The target was an antitoxin from Gammaproteobacteria, possibly a single domain of the full protein. Its binding site ran along a helical stretch of aromatic, aliphatic and acidic side chains, through a loop and into a further acidic helix, with a separate hydrophobic patch formed by the N-terminus and nearby strands.

Target sequence: MLTLGAREAKNEFGRMLDAAQRENVLIEKKGRPVAVVLSIEEYQLLENAHDKLWEMLAKTSEIEGLISDKESEDFLKSLRNAKD

Starting nanobody: DVQLVESGGGLVQAGGSLRVSCAASGRDIIIFKMGWFRQAPGKEREFVAAIKWLSGSTYYADSVKGRFTISRDSAKNTVYLQMNSLKPEDTAVYYCAAAVVKLDLESPRLLPAIYWGQGTQVTVSS

Predicted complex (target, then binder):
Amino acid sequence: MLTLGAREAKNEFGRMLDAAQRENVLIEKKGRPVAVVLSIEEYQLLENAHDKLWEMLAKTSEIEGLISDKESEDFLKSLRNAKD
Amino acid sequence: DVQLVESGGGLVQAGGSLRVSCAASGRDIIIFKMGWFRQAPGKEREFVAAIKWLSGSTYYADSVKGRFTISRDSAKNTVYLQMNSLKPEDTAVYYCAAAVVKLDLESPRLLPAIYWGQGTQVTVSS
């Protein structure tokens, strides 16, 4: 994930958009995160991941639906690899 | 970090209407989808309706199509379910669910997560 200040993102807007095609971009203002810039492809990947998780969780009787941070990361990685 | 607060459940006669809502609160999240599931006593939990946050596209279980309408207020991070023409078989605990992406600031990355509400009872009497 690339981090940019808000002034830098404004002054380098085209470069920021190009960087977002390769990695997610975090925008900070006075050292505080205020926005994330995603490519459309990354957004669709996250949405597809959620659609699959949604289907899986709808088939269980368990109410606790939180997956650990590691499980979420591993799931996302498996979806990226399957597209190869 | 994310809390879902449901409201609007209750008792209603068959043929009646009820509206439930669910507000998501939390920081450093991006909502991708919100929706509703329900579980009647002795039955498996079933999908009811969902709305995709960016596009506004809606999805319904066949059993509720034409009777239920899901909508959102993105400024309030709130989803609504308008339930019309209610039947006794609609009696269940209705659970709000939210598909979000969390920003993990310590290892800056985006993490998918799903959160559930505590449920609200809807009872339809004949």
């Amino acid at each position: 994930m690339l981090t940019l200040g808000a002034r830098e993102a404004k002054n380098e807007f085209g470069r920021m958009l190009d960087a977002a095609q390769r990695e997610n971009v975090l925008i900070e203002k006075k050292g505080r995160p205020v926005a994330v810039v995603l490519s459309i492809e990354e957004y669709q990947l996250l949405e597809n991941a959620h659609d699959k998780l949604w289907e899986m969780l709808a088939k269980t009787s368990e109410i606790e639906g939180l997956i650990s941070d590691k499980e979420s990361e591993d799931f996302l990685k498996s979806l990226r690899n399957a597209k190869d | 970090d994310v809390q879902l607060v449901e409201s609007g459940g209750g008792l209603v006669q068959a043929g009646g209407s009820l509206r439930v809502s669910c507000a998501a609160s939390g920081r450093d999240i991006i909502i991708f989808k919100m929706g509703w599931f329900r579980q009647a006593p002795g039955k498996e939990r079933e999908f009811v309706a969902a709305i995709k946050w960016l596009s506004g596209s809606t999805y319904y279980a066949d059993s509720v199509k034409g009777r239920f309408t899901i909508s959102r207020d993105s400024a309030k991070n709130t989803v609504y379910l308008q339930m019309n023409s209610l039947k006794p078989e609609d009696t269940a605990v209705y659970y709000c669910a939210a598909a979000v992406v969390k920003l993990d600031l310590e290892s800056p990355r985006l993490l998918p997560a799903i959160y559930w509400g505590q449920g609200t009872q809807v009872t339809v009497s004949s």

All structures and outcomes here came from computational prediction rather than measurement, and real binding may differ. Residues are numbered sequentially along each chain, not by an antibody scheme.

In the starting model, the binder's long CDR3 reached from the target's Met1 patch to Asp69 and Glu73, while side chains from the CDRs and framework surrounded target Trp54. Each design was made from and compared with the baseline, meaning the best design so far, which at first was the starting nanobody.

P108N+P112A was predicted to bind far worse. In the baseline, binder Pro108 rested on target Met1, while Pro112 lay against His50, Ser72 and Leu76 and made a backbone hydrogen bond to Ser72. The new design could not be placed reliably on the target. Losing both prolines may have loosened CDR3 as well as removing nonpolar surface, though the effects of the two swaps could not be separated.

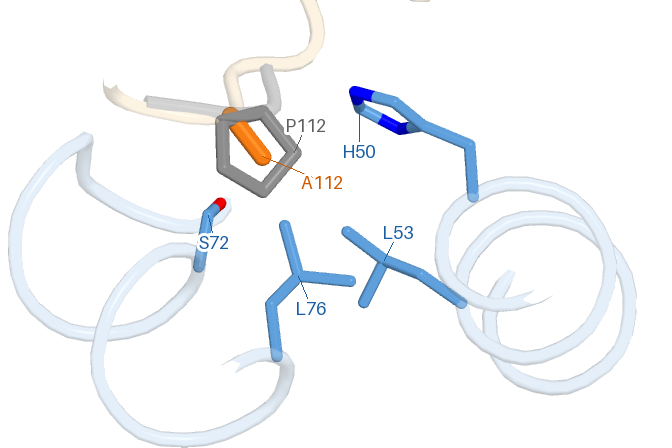
The P112A swap, with the old side chain in gray, the new one in orange, and target His50, Leu53, Ser72 and Leu76 in blue. Throughout, dashed lines are the polar contacts of just the one model drawn; only those that persist from model to model count as bonds in the text.

With A99T+P108F, both in CDR3, the nanobody was predicted to bind worse. Its small Ala99 had fitted against target His50 and Trp54, and Pro108 against Met1. A branched threonine or a bulky phenylalanine might have crowded those spots, but the modelled complex was too uncertain to show it.

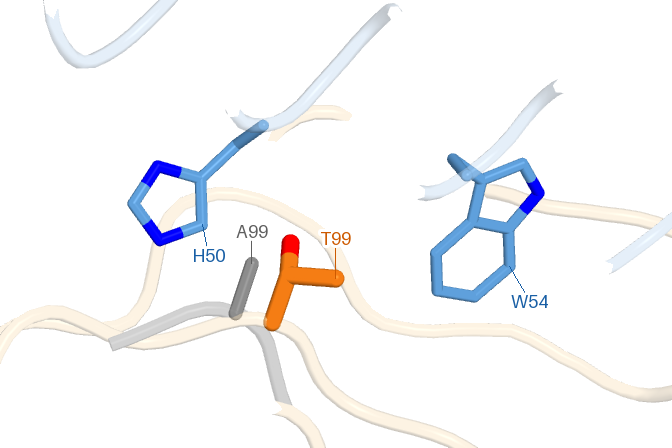
A99T beside target His50 and Trp54.

L103V+R109M left predicted binding about the same, and the baseline stayed. Binder Leu103 had lain against target Met1 and Leu26, whereas the shorter valine only grazed Leu26 and Val36. Met109 still touched target Glu73 but lacked the arginine's salt bridge. New contacts, from binder Ile30 to target Val36 and from binder Leu110 to target Asn24, may have offset these CDR3 losses.

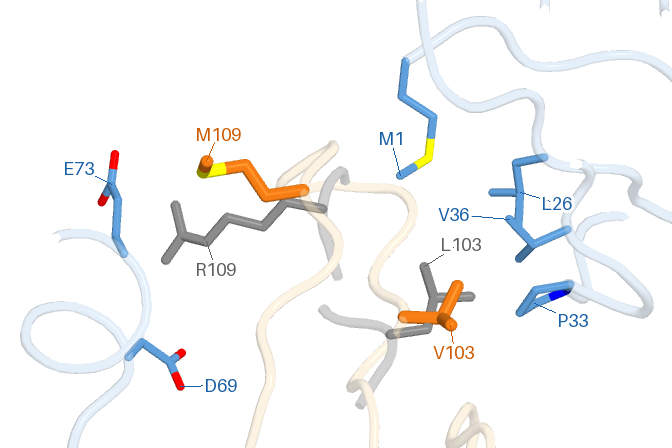
L103V+R109M with target Met1, Leu26, Val36 and Glu73.

The F32L+P108S design was predicted to bind far worse. In CDR1, the Phe32 ring had spanned Tyr43, Leu46, Glu47 and His50 on the target helix. Leucine offers less surface, and serine lacks the rigid, nonpolar ring that Pro108 had presented to target Met1. Either loss could have mattered, and no dependable structure emerged.

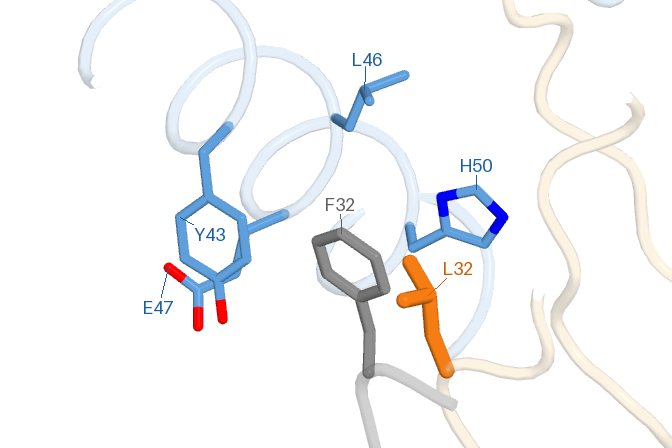
F32L facing target Tyr43, Leu46, Glu47 and His50.

L54Y+Y115R was predicted to bind about as well as the baseline and was not kept. In CDR2, the tyrosine only brushed target Tyr43, where leucine had packed. In CDR3, the arginine gave up Tyr115's contact with target Leu66 and found no lasting partner. Framework Arg45 lost its hydrogen bond to the backbone of target Thr60 but gained contact with Ile63. Neither original side chain appeared essential.

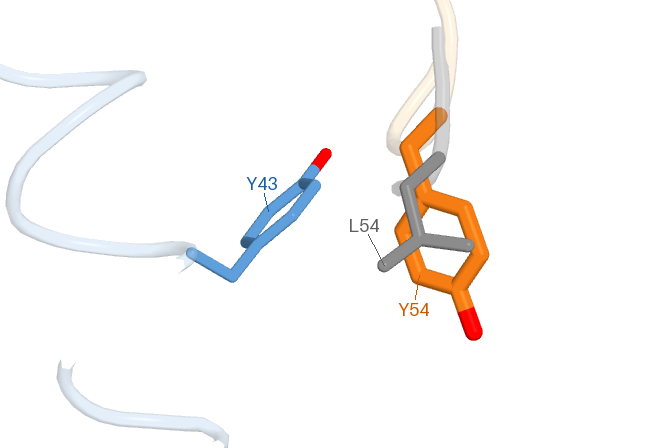
L54Y next to target Tyr43.

For F32L+V101I, the prediction was worse binding. Binder Phe32 and Val101 had both leaned on target Leu46, so the swaps reshaped one patch from CDR1 and CDR3 at once. The new contacts were unclear, but keeping both positions hydrophobic was apparently not enough.

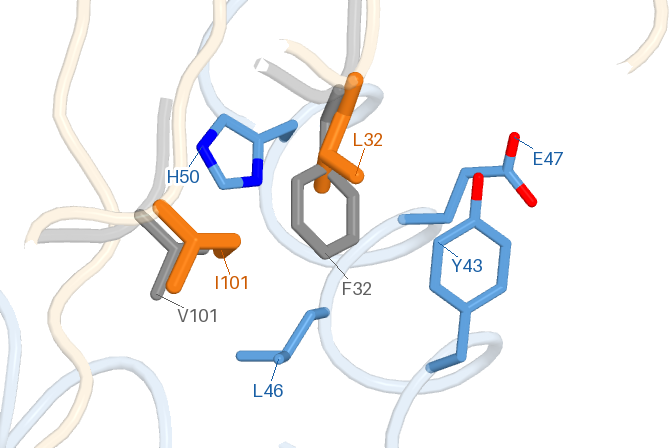
F32L+V101I around target Tyr43, Leu46, Glu47 and His50.

A design carrying L54A+P108F was predicted to bind worse, and its position on the target was uncertain. Alanine shortened the side chain that had reached target Tyr43, and phenylalanine replaced the proline on target Met1. Since binder position 54 had tolerated tyrosine, the proline swap was the likelier cause, although it was not tested alone.

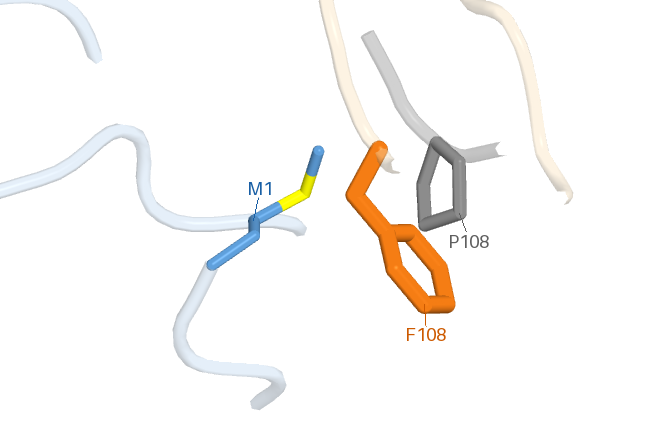
P108F near target Met1.

F32T+R109D was predicted to bind worse. Threonine removed the broad ring that had covered the target helix around His50, and aspartate put a negative charge where Arg109 had paired with target Glu73. Lost packing and charge repulsion were both plausible, but there was no trustworthy model in which to check them.

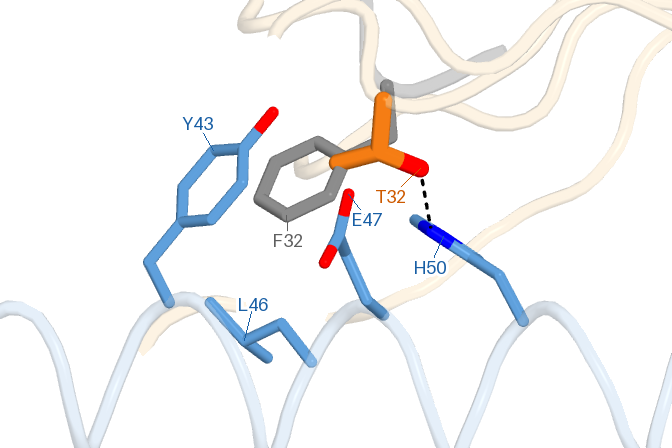
F32T with target Tyr43, Leu46, Glu47 and His50.

Predicted binding was worse with F32I+A113E. Isoleucine is hydrophobic but lacks the flat face that Phe32 had laid on the helix. In CDR3, Ala113 had only skimmed target His50, and glutamate there may have clashed electrically with the acidic region around target Asp69. The new interface could not be resolved.

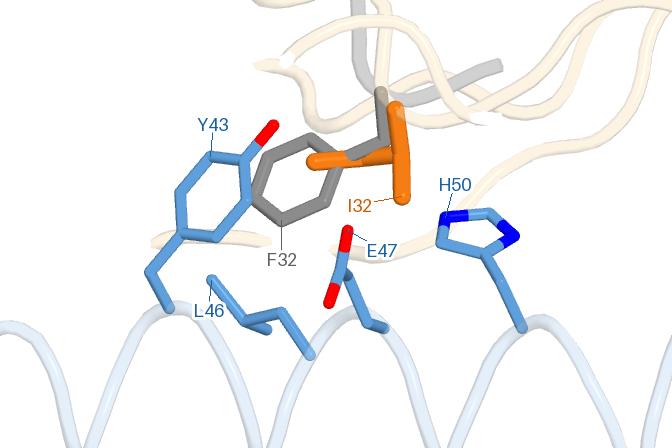
F32I alongside target Tyr43, Leu46, Glu47 and His50.

The F32L+L111P design was predicted to bind worse. Binder Leu32 kept target Tyr43, Leu46 and His50 but no longer reached Glu47, and Pro111 in CDR3 kept target Asp69 but lost Glu73. Binder Lys102 also lost its salt bridge to Asp69, and Leu103 left target Met1.

There were gains too: binder Asp28 paired with target Arg32 and touched Pro33, binder Ile30 met target Val36, and binder Asp104 no longer sat near the like charge of Asp69. These seemingly did not make up for the thinner packing and the rearranged CDR3 contacts.

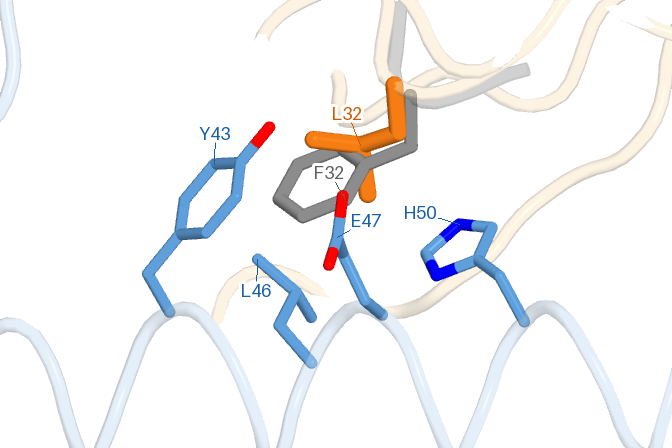
F32L against target Tyr43, Leu46, Glu47 and His50.

With G35Y+L103Q, the nanobody was predicted to bind far worse, and no convincing complex was found. Gly35 in CDR1 had sat at the edge of target Trp54, where a tyrosine may not have had room. Glutamine replaced the leucine that had touched target Met1 and Leu26, offering a polar amide to a greasy patch. Either swap could have been responsible.

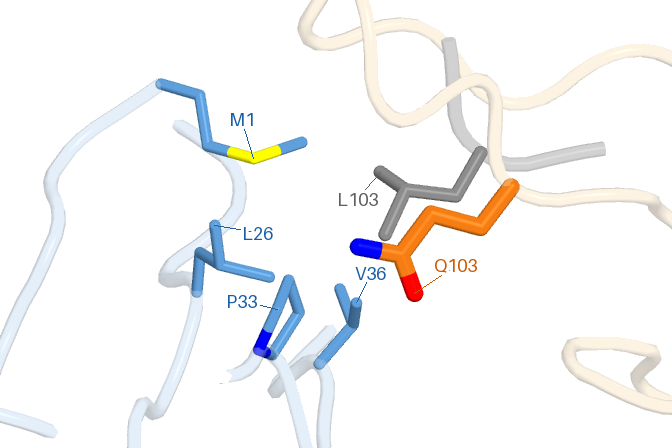
L103Q among target Met1, Leu26, Pro33 and Val36.

L54I+Y115F made little difference to predicted binding and was set aside. Binder Ile54 held on to target Tyr43, and Phe115 to target Leu66, suggesting that the tyrosine hydroxyl added little. Small shifts elsewhere went both ways: binder Leu110, for example, traded target Leu38 for Asn24.

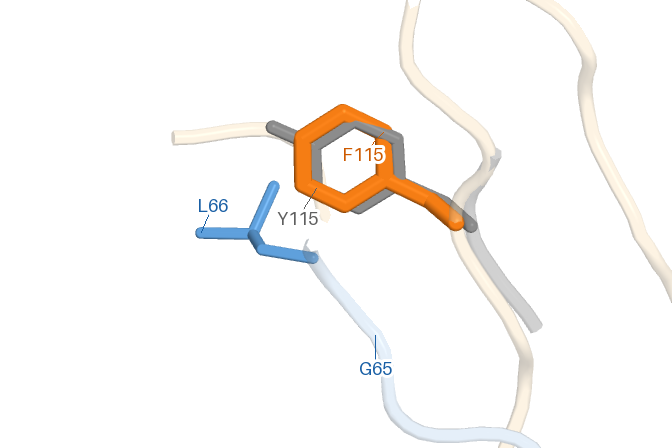
Y115F by target Gly65 and Leu66.

A97W+V100N, both in CDR3, was predicted to bind worse. Binder Ala97 had sat directly against target Trp54, and the Val100 backbone had hydrogen-bonded to target His50. A second tryptophan might have filled space that Trp54 needed, while asparagine might have altered the local backbone. The model was too uncertain to confirm either idea.

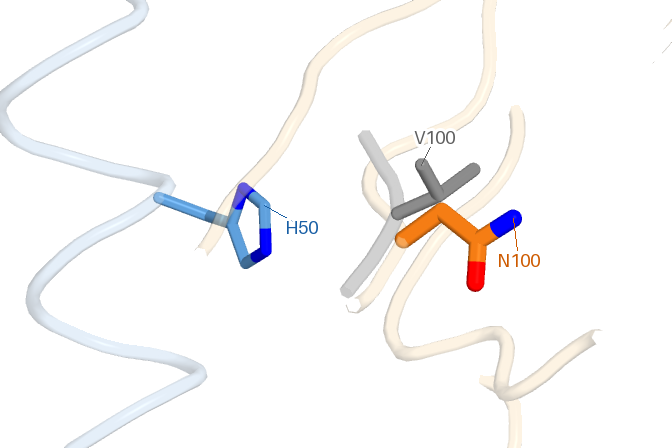
V100N close to target His50.

For R109Y+I114R, the prediction was far worse binding, with no reliable arrangement of the two chains. Tyrosine could not reproduce Arg109's salt bridge to target Glu73, and arginine put a long, charged side chain where Ile114 had nestled among target Leu53, Trp54 and Leu57. The design with R109M had lost the same bridge without evident cost, so suspicion fell more on position 114.

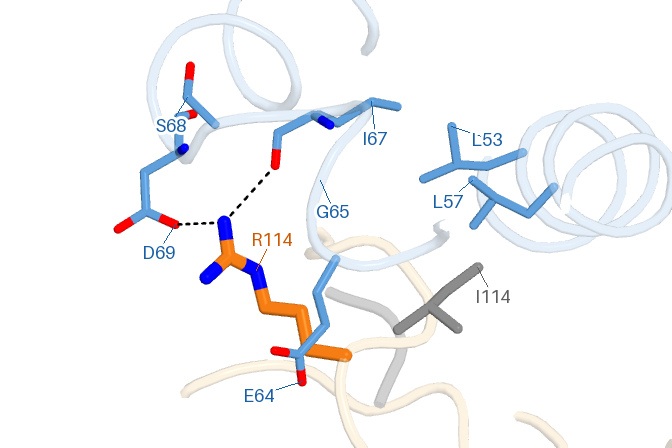
I114R with target Leu53, Leu57, Glu64, Ile67 and Asp69.

A113K+I114V was predicted to bind better and became the baseline. Where alanine had hardly reached the target, binder Lys113 lay against target Asp69, formed a salt bridge with it and hydrogen-bonded to the backbone of Ile67. Val114 kept target Leu53 and Leu57 but gave up Trp54, and binder Pro112 gained packing against target Leu46 while losing it against Ser72. A positive charge suited this acidic region and probably helped, although the valine's share was not isolated.

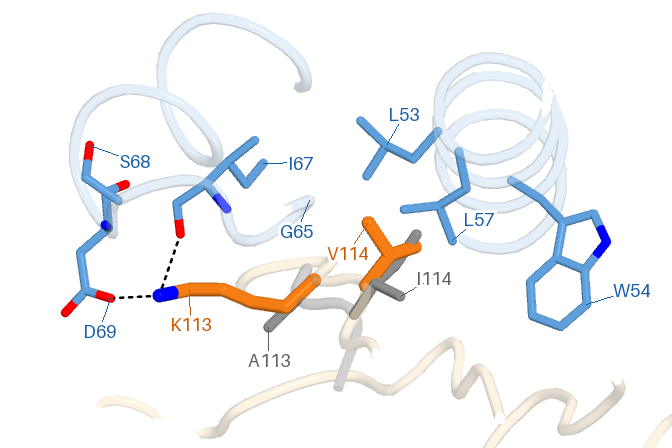
A113K+I114V with target Leu53, Trp54, Leu57, Ile67 and Asp69.

The single swap Y115G was predicted to bind better, and it joined A113K+I114V in the baseline. Tyrosine had rested on target Leu66, whereas glycine made only faint contact with Leu57, Gly65 and Leu66. Instead, the binder's framework residues Val2 and Leu4 closed onto Leu66. Packing against target Asp69 passed from binder Lys113 to Lys102, and Phe32 lost target Leu46.

Removing the side chain probably opened room for Leu66 to settle against the framework. That would also fit the lack of gain in designs with a bulky arginine or phenylalanine at this position.

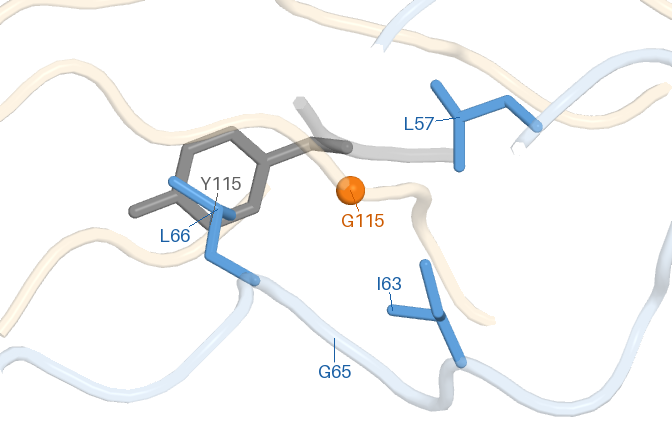
Y115G near target Leu57, Ile63, Gly65 and Leu66.

With K33M+M34F in CDR1, the design was predicted to bind worse and was dropped. Binder Met33 still lay on target Trp54 but could not form the lysine's salt bridge to Asp51. Position 34 was marginal to Trp54 both before and after. Despite some new contacts with target Leu46 and Leu57, binder Val2 and Leu4 came away from Leu66, and Lys102 stopped packing against Asp69. The cost could have come from the lost charge pair or from these wider shifts.

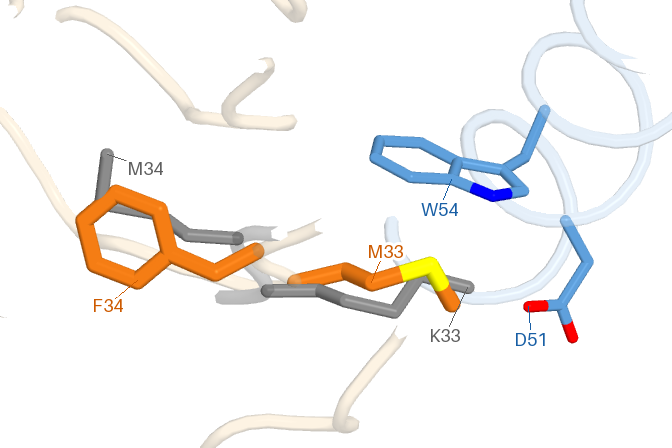
K33M+M34F beside target Asp51 and Trp54.

L54N+V101T was predicted to bind better and was carried forward. Binder Leu54 no longer had a lasting target contact in this baseline, and asparagine made none either. At position 101, valine's nonpolar contact with target Leu46 gave way to a hydrogen bond from threonine to His50. Binder Ala50 gained target Trp54 as Ala99 lost it, Pro112 gained target Leu53, and the Val100 backbone lost its bond to His50. Threonine adds a hydroxyl to a valine-like shape, making it the more plausible source of the gain, though the swaps were only tested together.

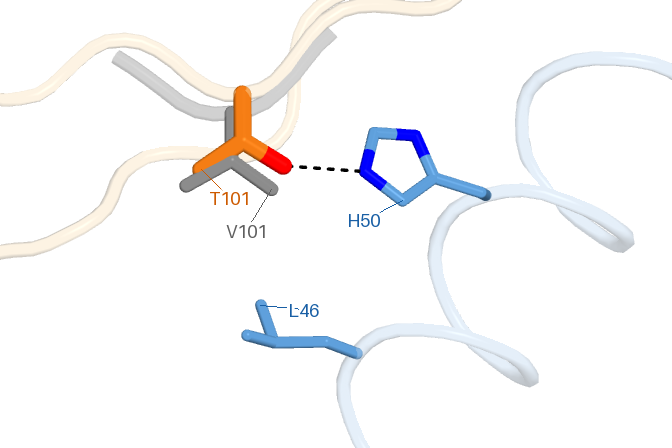
V101T with target Leu46 and His50.

The best design overall carried L54N+V101T+A113K+I114V+Y115G. It was predicted to bind far better than the starting nanobody, with moderate confidence in the modelled interface.

Final nanobody: DVQLVESGGGLVQAGGSLRVSCAASGRDIIIFKMGWFRQAPGKEREFVAAIKWNSGSTYYADSVKGRFTISRDSAKNTVYLQMNSLKPEDTAVYYCAAAVTKLDLESPRLLPKVGWGQGTQVTVSS

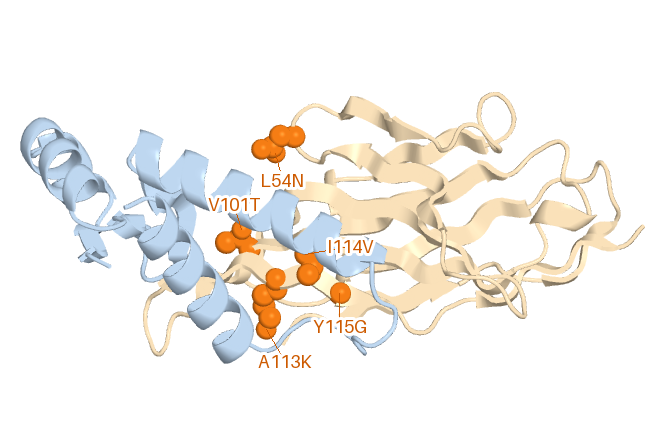
The whole final complex, with the target in pale blue, the binder in pale orange and side chains that differ from the start as orange spheres.

Along the target helix, the predictions favored a close, largely nonpolar fit. Binder Lys33, Phe37, Ala50 and Ala97 enclosed target Trp54, while an aromatic Phe32, a small Ala99 and a hydrogen-bonding Thr101 met target His50. Lysine remained the preferred choice at 33, although its salt bridge was absent from the final model. In CDR3, Pro112 bridged the helix and target Leu76, and a compact aliphatic residue at 114 covered target Leu53 and Leu57. Binder Leu103, Pro108 and Leu110 supplied hydrophobic cover for the Met1 patch.

Around the target's loop and acidic helix, the predictions favored positive charge and room for the backbones to meet. Binder Lys102 and Lys113 paired with target Asp69, and the apparently more dispensable Arg109 with Glu73. With glycine at binder position 115, target Leu66 lay on Val2 and Leu4, and binder Val114 and Trp116 made backbone hydrogen bonds to target Ile67 and Gly65, respectively. Binder position 54 seemed to matter little.

The changes to avoid were inferred from paired swaps, so each remained tentative. The predictions went against designs that replaced binder Phe32, Lys33 or the CDR3 prolines, added bulk at 35, 97 or 99 beside target Trp54, put an acid at 109 or 113, or brought a charge into the hydrophobic contact at 114.